# Mutations in an antibody Fv directed at Paim-2

The site on Paim-2, an alpha-amylase inhibitor from Streptomyces, posed a problem of mixed chemistry. A loop carried a tryptophan directly beside an arginine, with tyrosines and small hydroxyl-bearing residues nearby. A binder had to cover aromatic surface while accommodating a positive charge and several polar groups.

Target sequence: SDASEPAPACVVMYESWRYTTAANNCADTVSVSVAYQDGATGPCATLPPGAVTTVGEGYLGEHGHPDHLALCPSS

Starting design: VH: QVQLVQSGAEVKKPGASVKVSCKASGYNFIFYDMNWVRQAPGQGLEWMGDIELISGETQYDKKFQGRVTMTRDTSISTAYMELSRLRSDDTAVYYCARIPIDDPEDLGMDVWGQGTTVTVSS VL: DIQMTQSPSFLSASVGDRVTITCRASQGIDSLLAWYQQKPEKAPKRLIYAATKLQSGVPSRFSGSGSGTEFTLTISSLQPEDFATYYCQQLSSYSLTFGQGTKLEIK

Computed backbone of the complex, before any changes:
Amino acid sequence: SDASEPAPACVVMYESWRYTTAANNCADTVSVSVAYQDGATGPCATLPPGAVTTVGEGYLGEHGHPDHLALCPSS
Amino acid sequence: QVQLVQSGAEVKKPGASVKVSCKASGYNFIFYDMNWVRQAPGQGLEWMGDIELISGETQYDKKFQGRVTMTRDTSISTAYMELSRLRSDDTAVYYCARIPIDDPEDLGMDVWGQGTTVTVSS
Amino acid sequence: DIQMTQSPSFLSASVGDRVTITCRASQGIDSLLAWYQQKPEKAPKRLIYAATKLQSGVPSRFSGSGSGTEFTLTISSLQPEDFATYYCQQLSSYSLTFGQGTKLEIK
Repeated sequence: SDASEPAPACVVMYESWRYTTAANNCADTVSVSVAYQDGATGPCATLPPGAVTTVGEGYLGEHGHPDHLALCPSS
Repeated sequence: QVQLVQSGAEVKKPGASVKVSCKASGYNFIFYDMNWVRQAPGQGLEWMGDIELISGETQYDKKFQGRVTMTRDTSISTAYMELSRLRSDDTAVYYCARIPIDDPEDLGMDVWGQGTTVTVSS
Repeated sequence: DIQMTQSPSFLSASVGDRVTITCRASQGIDSLLAWYQQKPEKAPKRLIYAATKLQSGVPSRFSGSGSGTEFTLTISSLQPEDFATYYCQQLSSYSLTFGQGTKLEIK
């Protein structure tokens, strides 16, 4: 398969017009990237437990609406 | 029921800082961006910046970069704008205004605070 | 930054008149534009969003049109309560700039 594994459900994606934001509600550190509906992906971000950080452009950006967060074991 | 209530009027001397609060009620605070707009006496509206309330990410207009700080406390549904190194031409009414973040067709500042008058006098 | 230029800056009109206010963007903003009405000592009120969509509770005599760089706000039959200052605002860039305003006064 060519797709990265979807992020666990405890990592929540928030979409907005300016930003796509990930919140790690899991007990472990996770690394995620945003996958957009147009097939584009954002850069890999590492989130410690409790972290809330932007992971890409929002839906008025170049790639439109995000679809989901995916695991990105960057190393 | 949806409302934004701002802190009271401030009188400051040049060189001081002012921090204006904006308390939201009647809606889910973190699903909107909070914006700050000011209006000097007899002048038009001037966008200062915004804060995404879920992430804390900020965007400031270049005019205010380096003097403005926007923050929030999600536990009390309150946003803050602090403007430092005040000068007389910072005298204005300062408004908070929300922008919905979840509907690309419903953009713009749909609910505004009542305004906070800041007077900077020498 | 995207500059928004309103015209006219000042407009004198009579009750019953049809008035048009124009807002021009320095670059394309699609339909990402809102119109606001502001009366003295009051916060602005959103009238139009997405260039053409009427805010709930706003009278149907208000309408918006345009896309790209040229936008208009039209009041089809001016009422006494419509004397106010009107602002456009673009929401296409990271800096959300307003037009300089159009003051609509009674003739």

All structures were predicted, and the binding outcomes were computed from those models rather than measured. Numbering is sequential along each chain. Binder residues are marked VH or VL, and unmarked residues belong to the target. A script chose the mutations and applied each set to the best design so far, called the working design.

In the starting model, VH Ile99, VH Ile101, VH Leu107 and VL Leu96 surrounded Trp17, while VH Asp50 formed a salt bridge with Arg18. CDR-H2 lay against Tyr14, Tyr19, Thr21 and Thr54.

## Trial 1: VH I101G/D102T and VL Y94D

Combining VH I101G/D102T with VL Y94D gave a better predicted binder, which became the working design. VH Gly101 gave up the isoleucine's packing against Ser16 and Trp17, kept its main-chain hydrogen bond to Trp17, and bonded to Ser16 in place of Tyr59. VH residue 102 remained peripheral. VL Asp94 retained a backbone hydrogen bond to Arg18 and added a salt bridge. The individual contributions could not be separated.

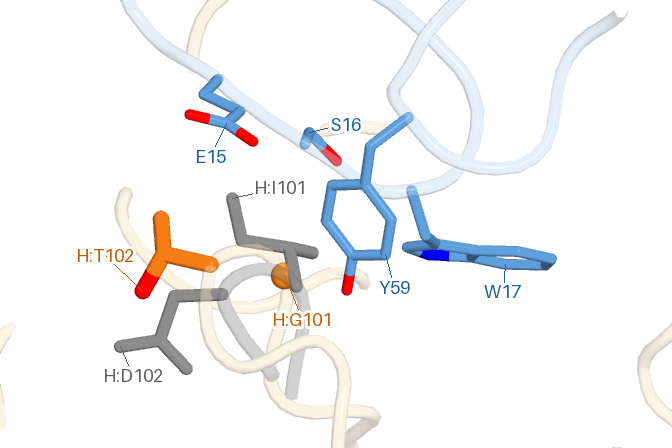
VH I101G/D102T, with old side chains in gray, new ones in orange, and target Glu15, Ser16, Trp17 and Tyr59 in blue. In every panel, a dashed line is a polar contact in that particular model; only those that persist from model to model count as bonds in the text.

## Trial 2: VH G101A and VL L91A

VH G101A with VL L91A was computed to be unfavorable and was discarded. VH Ala101 preserved the bond to Trp17 but exchanged Ser16 for Tyr59 as its other backbone partner. Shortening VL Leu91 removed a glancing contact with Leu60 and left a marginal one with Trp17. Elsewhere, VH Glu57 gained a hydrogen bond to Thr54.

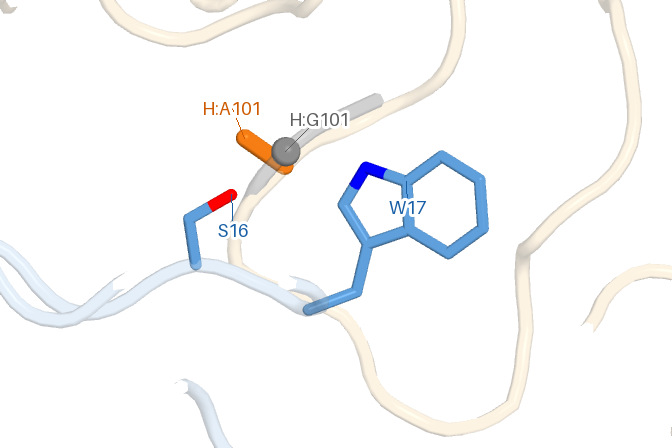
VH G101A beside target Ser16 and Trp17.

## Trial 3: VH D33T

VH D33T left predicted binding about the same and was not adopted. In CDR-H1, threonine rested against Trp17 as aspartate had, but lacked its hydrogen bond, and VH Asp50 stopped packing against Arg18. A lower cost of burying a neutral side chain may have balanced these losses.

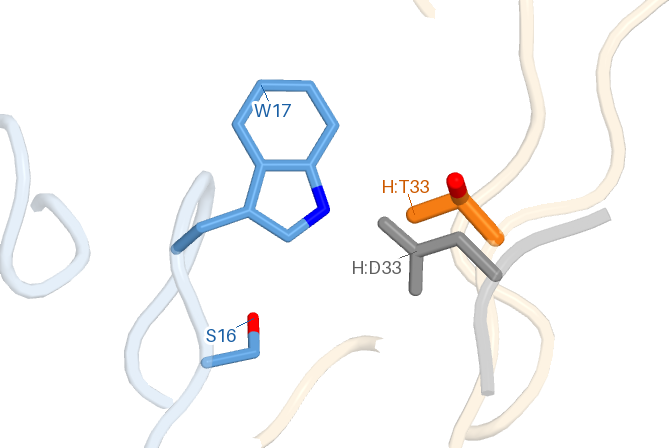
VH D33T with target Ser16 and Trp17.

## Trial 4: VH G101A

Alone, VH G101A was computed to be neutral, so glycine stayed. The backbone again switched from Ser16 to Tyr59 while holding Trp17. Because the added methyl group was tolerated, the loss in trial 2 probably arose from VL L91A, alone or in combination. VL Leu91 may have supported the pocket around Trp17 despite making little direct contact.

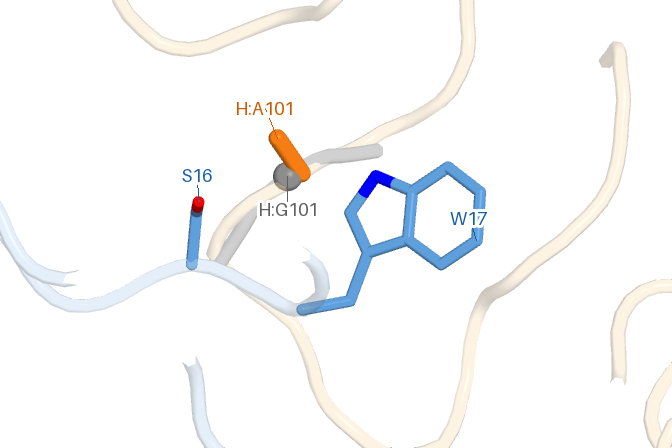
VH G101A near target Ser16 and Trp17.

## Trial 5: VH I99V/L107Y and VL L32G

VH I99V/L107Y with VL L32G produced a far poorer predicted binder and was rejected. Previously, VH Ile99 and VH Leu107 had pressed against Trp17, and VL Leu32 against Leu60. The variant could not be placed reliably, so its contacts were unknown. Shrinking two hydrophobic side chains while enlarging a third plausibly spoiled the fit, but no single mutation could be blamed.

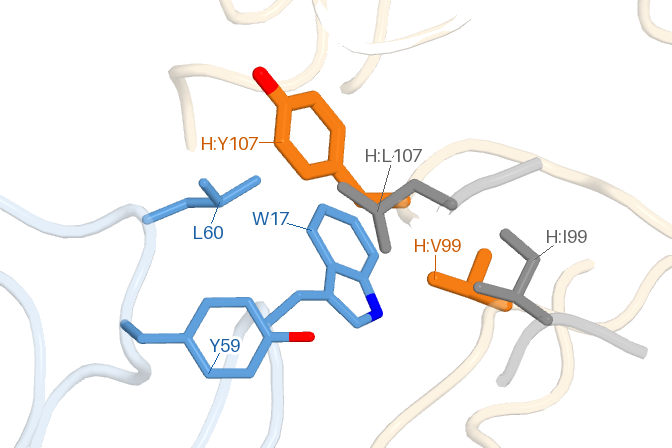
VH I99V/L107Y with target Trp17, Tyr59 and Leu60.

## Trial 6: VH D33E

The mutation VH D33E was computed to be unfavorable and was dropped. Glutamate still lay against Trp17 but lost the hydrogen bond, although VH Glu57 gained one to Thr54. Threonine had lost the same bond without penalty, suggesting that the difficulty was fitting a longer, charged side chain beside the indole.

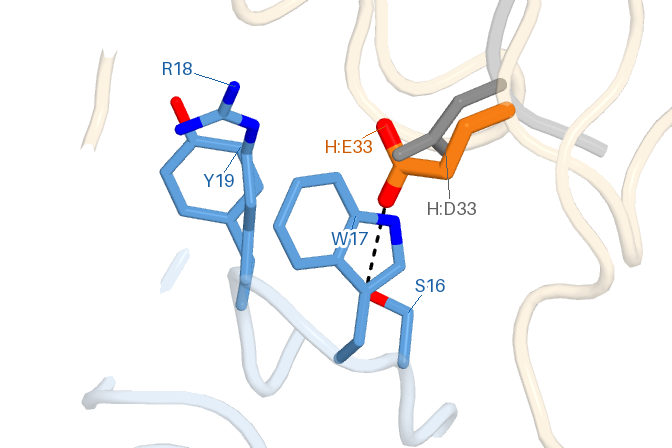
VH D33E beside target Ser16, Trp17, Arg18 and Tyr19.

## Trial 7: VH I54D

With VH I54D, the Fv was a much poorer predicted binder, and isoleucine was retained. This CDR-H2 side chain had covered Tyr14 and Thr21, whereas the variant yielded no dependable binding geometry. Aspartate probably removed useful nonpolar contact and introduced a charge that was costly to desolvate.

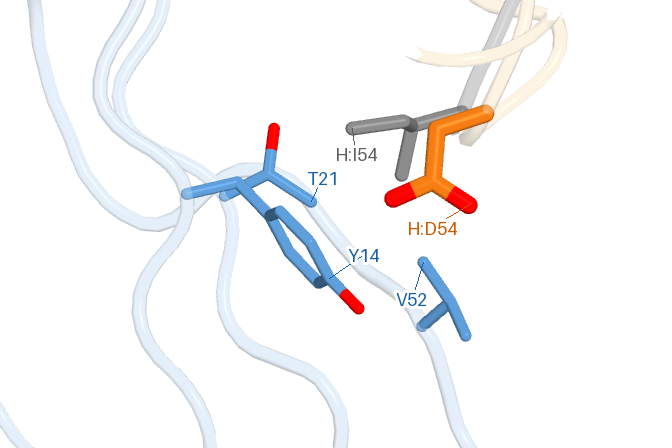
VH I54D laid onto the earlier design's pose, with target Tyr14, Thr21 and Val52.

## Trial 8: VH D33T/S55N/G101I

VH D33T/S55N/G101I made no appreciable difference to predicted binding and was set aside. VH Thr33 kept only its packing against Trp17, VH Asn55 hydrogen-bonded to Thr21, and VH Ile101 replaced the backbone bonds to Ser16 and Trp17 with packing. Hydrogen bonds also appeared from VH Glu57 to Thr54 and from VH Gln59 to Tyr19. Meanwhile, VH Glu52 lost its bond to Thr21, and VH Asp50 its packing against Arg18. Gains and losses may have cancelled.

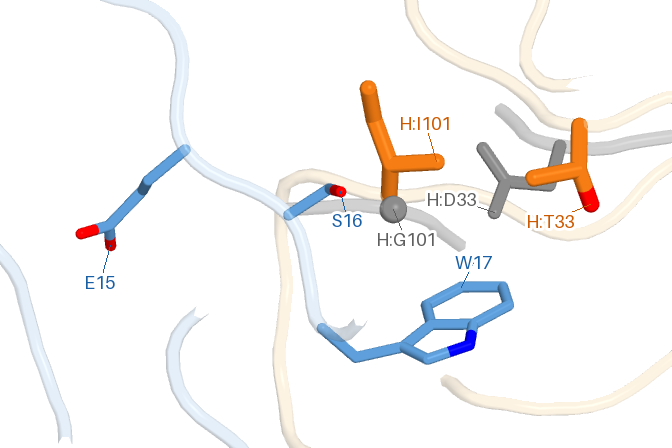
VH D33T/G101I with target Glu15, Ser16 and Trp17.

## Trial 9: VH S55N

By itself, VH S55N was computed to be favorable and entered the working design. Serine had only grazed Thr21, Val52 and Thr54, whereas the longer asparagine hydrogen-bonded to both threonines, consistent with an amide's ability to donate and accept. VH Glu57 also bonded to Thr54, while VH Glu52 released Thr21. This suggested that the accompanying mutations in trial 8, perhaps chiefly VH G101I, had masked a benefit.

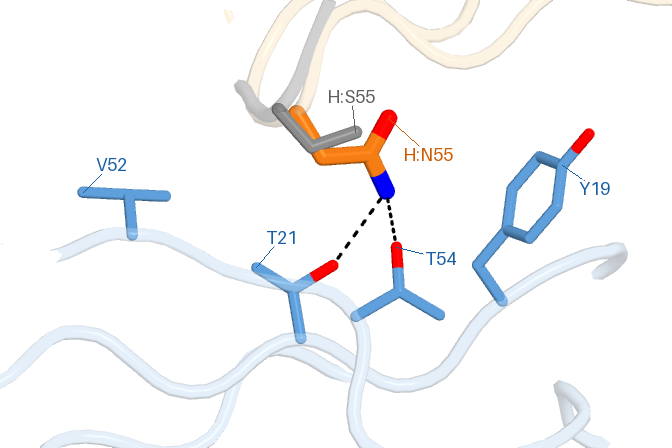
VH S55N facing target Tyr19, Thr21, Val52 and Thr54.

## Trial 10: VL L96V

VL L96V gave a comparable predicted binder, and leucine was kept. Both side chains met Trp17 from CDR-L3, and VL Leu91 now packed there too. VL Asp94 lost its salt bridge and backbone bond to Arg18, which instead bonded to VH Gln59 and the VL Ser93 backbone. The neighbors appeared to compensate for the smaller side chain.

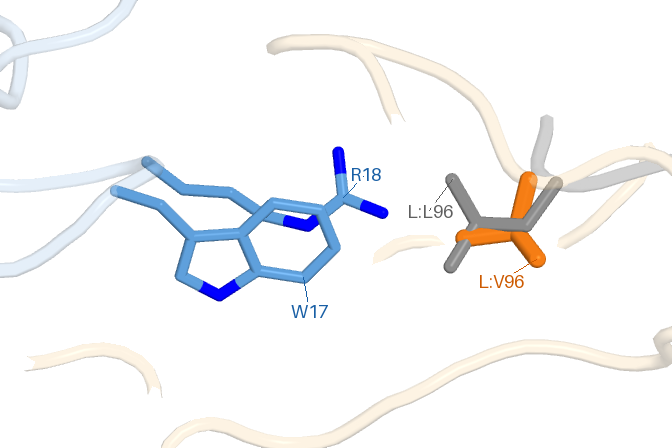
VL L96V beside target Trp17 and Arg18.

## Trial 11: VH G101P

Introducing VH G101P made a poorer predicted binder, which was not carried forward. In the working design, the glycine backbone now bonded to Ser16, Trp17 and Tyr59. Proline lost the Ser16 bond, while the VH Asp103 backbone gained one to Tyr59. Alanine had shed the Ser16 bond harmlessly, so proline's ring and restricted backbone were likelier causes.

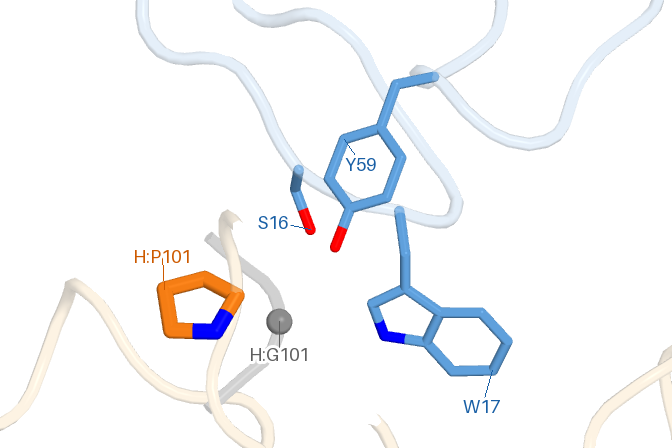
VH G101P with target Ser16, Trp17 and Tyr59.

## Trial 12: VH D106N

VH D106N was computed to be favorable and was incorporated. Neither side chain made persistent contact with the target, so the contacts did not explain the result. Removing a charge from the acidic CDR-H3 may have eased repulsion within the loop or with the net-negative target.

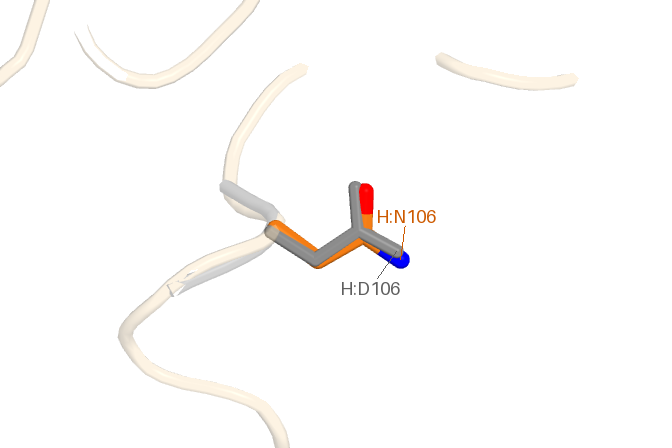
VH D106N, with no target residue close enough to be drawn.

## Trial 13: VH D33T and VL D94Y

Pairing VH D33T with the reversion VL D94Y yielded a better predicted binder and a new working design. This time, VH Thr33 preserved both the packing and the hydrogen bond to Trp17. VL Tyr94 gave up the salt bridge to Arg18 but kept the backbone bond, and VH Gln59 gained a bond to Tyr19. That salt bridge was therefore dispensable here. VH D33T had been neutral in a different background, so neither mutation could take sole credit.

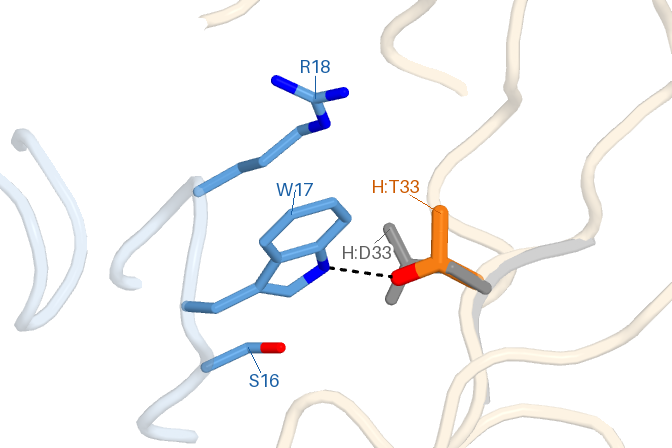
VH D33T near target Ser16, Trp17 and Arg18.

## Trial 14: VH T102P and VL S93G

Together, VH T102P and VL S93G were computed to be unfavorable and were not retained. VH Pro102, like threonine, only brushed Glu15, Ser16 and Tyr59, and VL Gly93 lost the serine's faint contact with Arg18. Hydrogen bonds from VH Thr33 to Trp17 and from VH Gly101 to Ser16 disappeared. Altered loop flexibility may have disturbed these more central contacts.

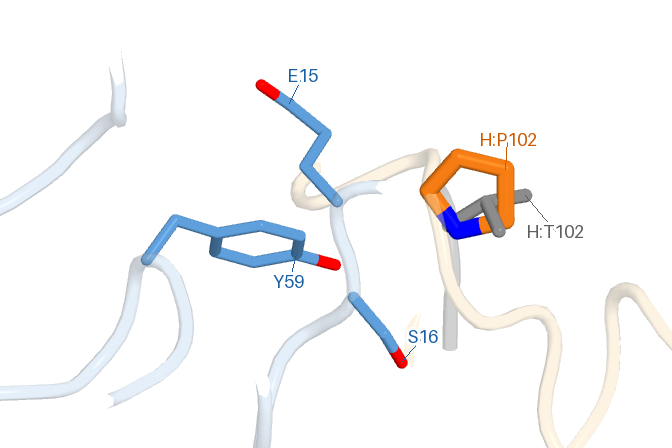
VH T102P with target Glu15, Ser16 and Tyr59.

## Trial 15: VH E57Y/G101F

VH E57Y/G101F was a far poorer predicted binder, leaving the working design unchanged. VH Tyr57 still lay against Tyr19 and Thr54 but lacked the hydrogen bond to Thr54. VH Phe101 leaned on Glu15 and Ser16, forfeiting the backbone bonds to Ser16, Trp17 and Tyr59. VH Thr33 also lost its bond to Trp17, VH Asn55 its bond to Thr54, and VH Ile54 its packing against Thr21. Such widespread losses suggested that one or both rings had displaced the binder.

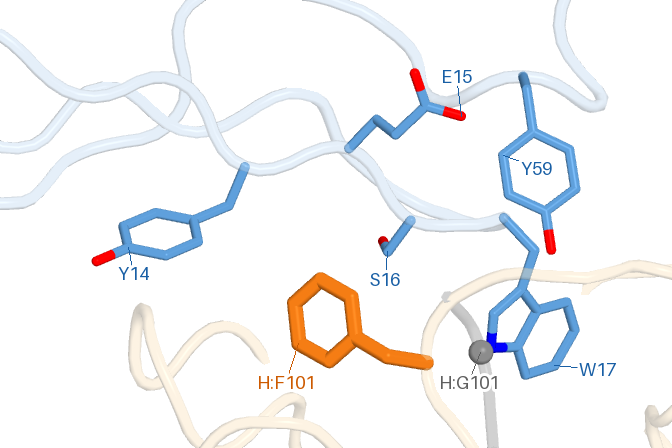
VH G101F among target Tyr14, Glu15, Ser16, Trp17 and Tyr59.

## The final design and the preferences of the site

The best design came from trial 13 and carried VH D33T/S55N/I101G/D102T/D106N, with VL restored to its starting sequence. It was a far better predicted binder than the starting design, and its interface was modelled with confidence.

Final design: VH: QVQLVQSGAEVKKPGASVKVSCKASGYNFIFYTMNWVRQAPGQGLEWMGDIELINGETQYDKKFQGRVTMTRDTSISTAYMELSRLRSDDTAVYYCARIPGTDPENLGMDVWGQGTTVTVSS VL: DIQMTQSPSFLSASVGDRVTITCRASQGIDSLLAWYQQKPEKAPKRLIYAATKLQSGVPSRFSGSGSGTEFTLTISSLQPEDFATYYCQQLSSYSLTFGQGTKLEIK

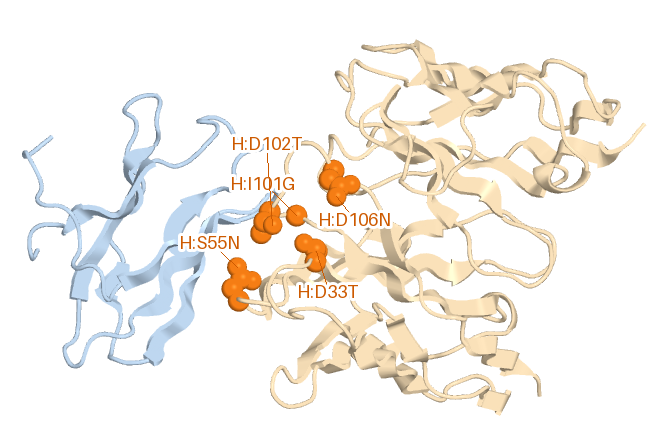
The final complex, with the target in pale blue, the binder in pale orange, and side chains differing from the start as orange spheres.

The predictions favored an aliphatic enclosure for Trp17, built from VH Ile99, VH Leu107 and leucine or valine at VL 96, probably supported by VL Leu91. A short polar residue suited VH 33. Glycine at VH 101, with alanine tolerated, allowed main-chain hydrogen bonding to the target loop. Arg18 was served by the VH Asp50 carboxylate and the VL Tyr94 backbone, without needing a second salt bridge.

Along the strands, the models favored hydrophobic VH Ile54 against Tyr14 and Thr21, and the VH Asn55 amide between Thr21 and Thr54. VH Glu52, VH Glu57 and VH Gln59 supplied further hydrogen bonds, while VH Phe31, VH Pro104 and VL Leu32 covered Tyr14, Tyr59 and Leu60, respectively. Outside the contact surface, asparagine was preferred to aspartate at VH 106.

The predictions argued against aspartate at VH 54, glutamate at VH 33 and proline at VH 101. On the evidence of combined mutations only, they also disfavored reshaping several hydrophobic contacts at once, pairing VH Pro102 with VL Gly93, and placing aromatic rings at both VH 57 and VH 101.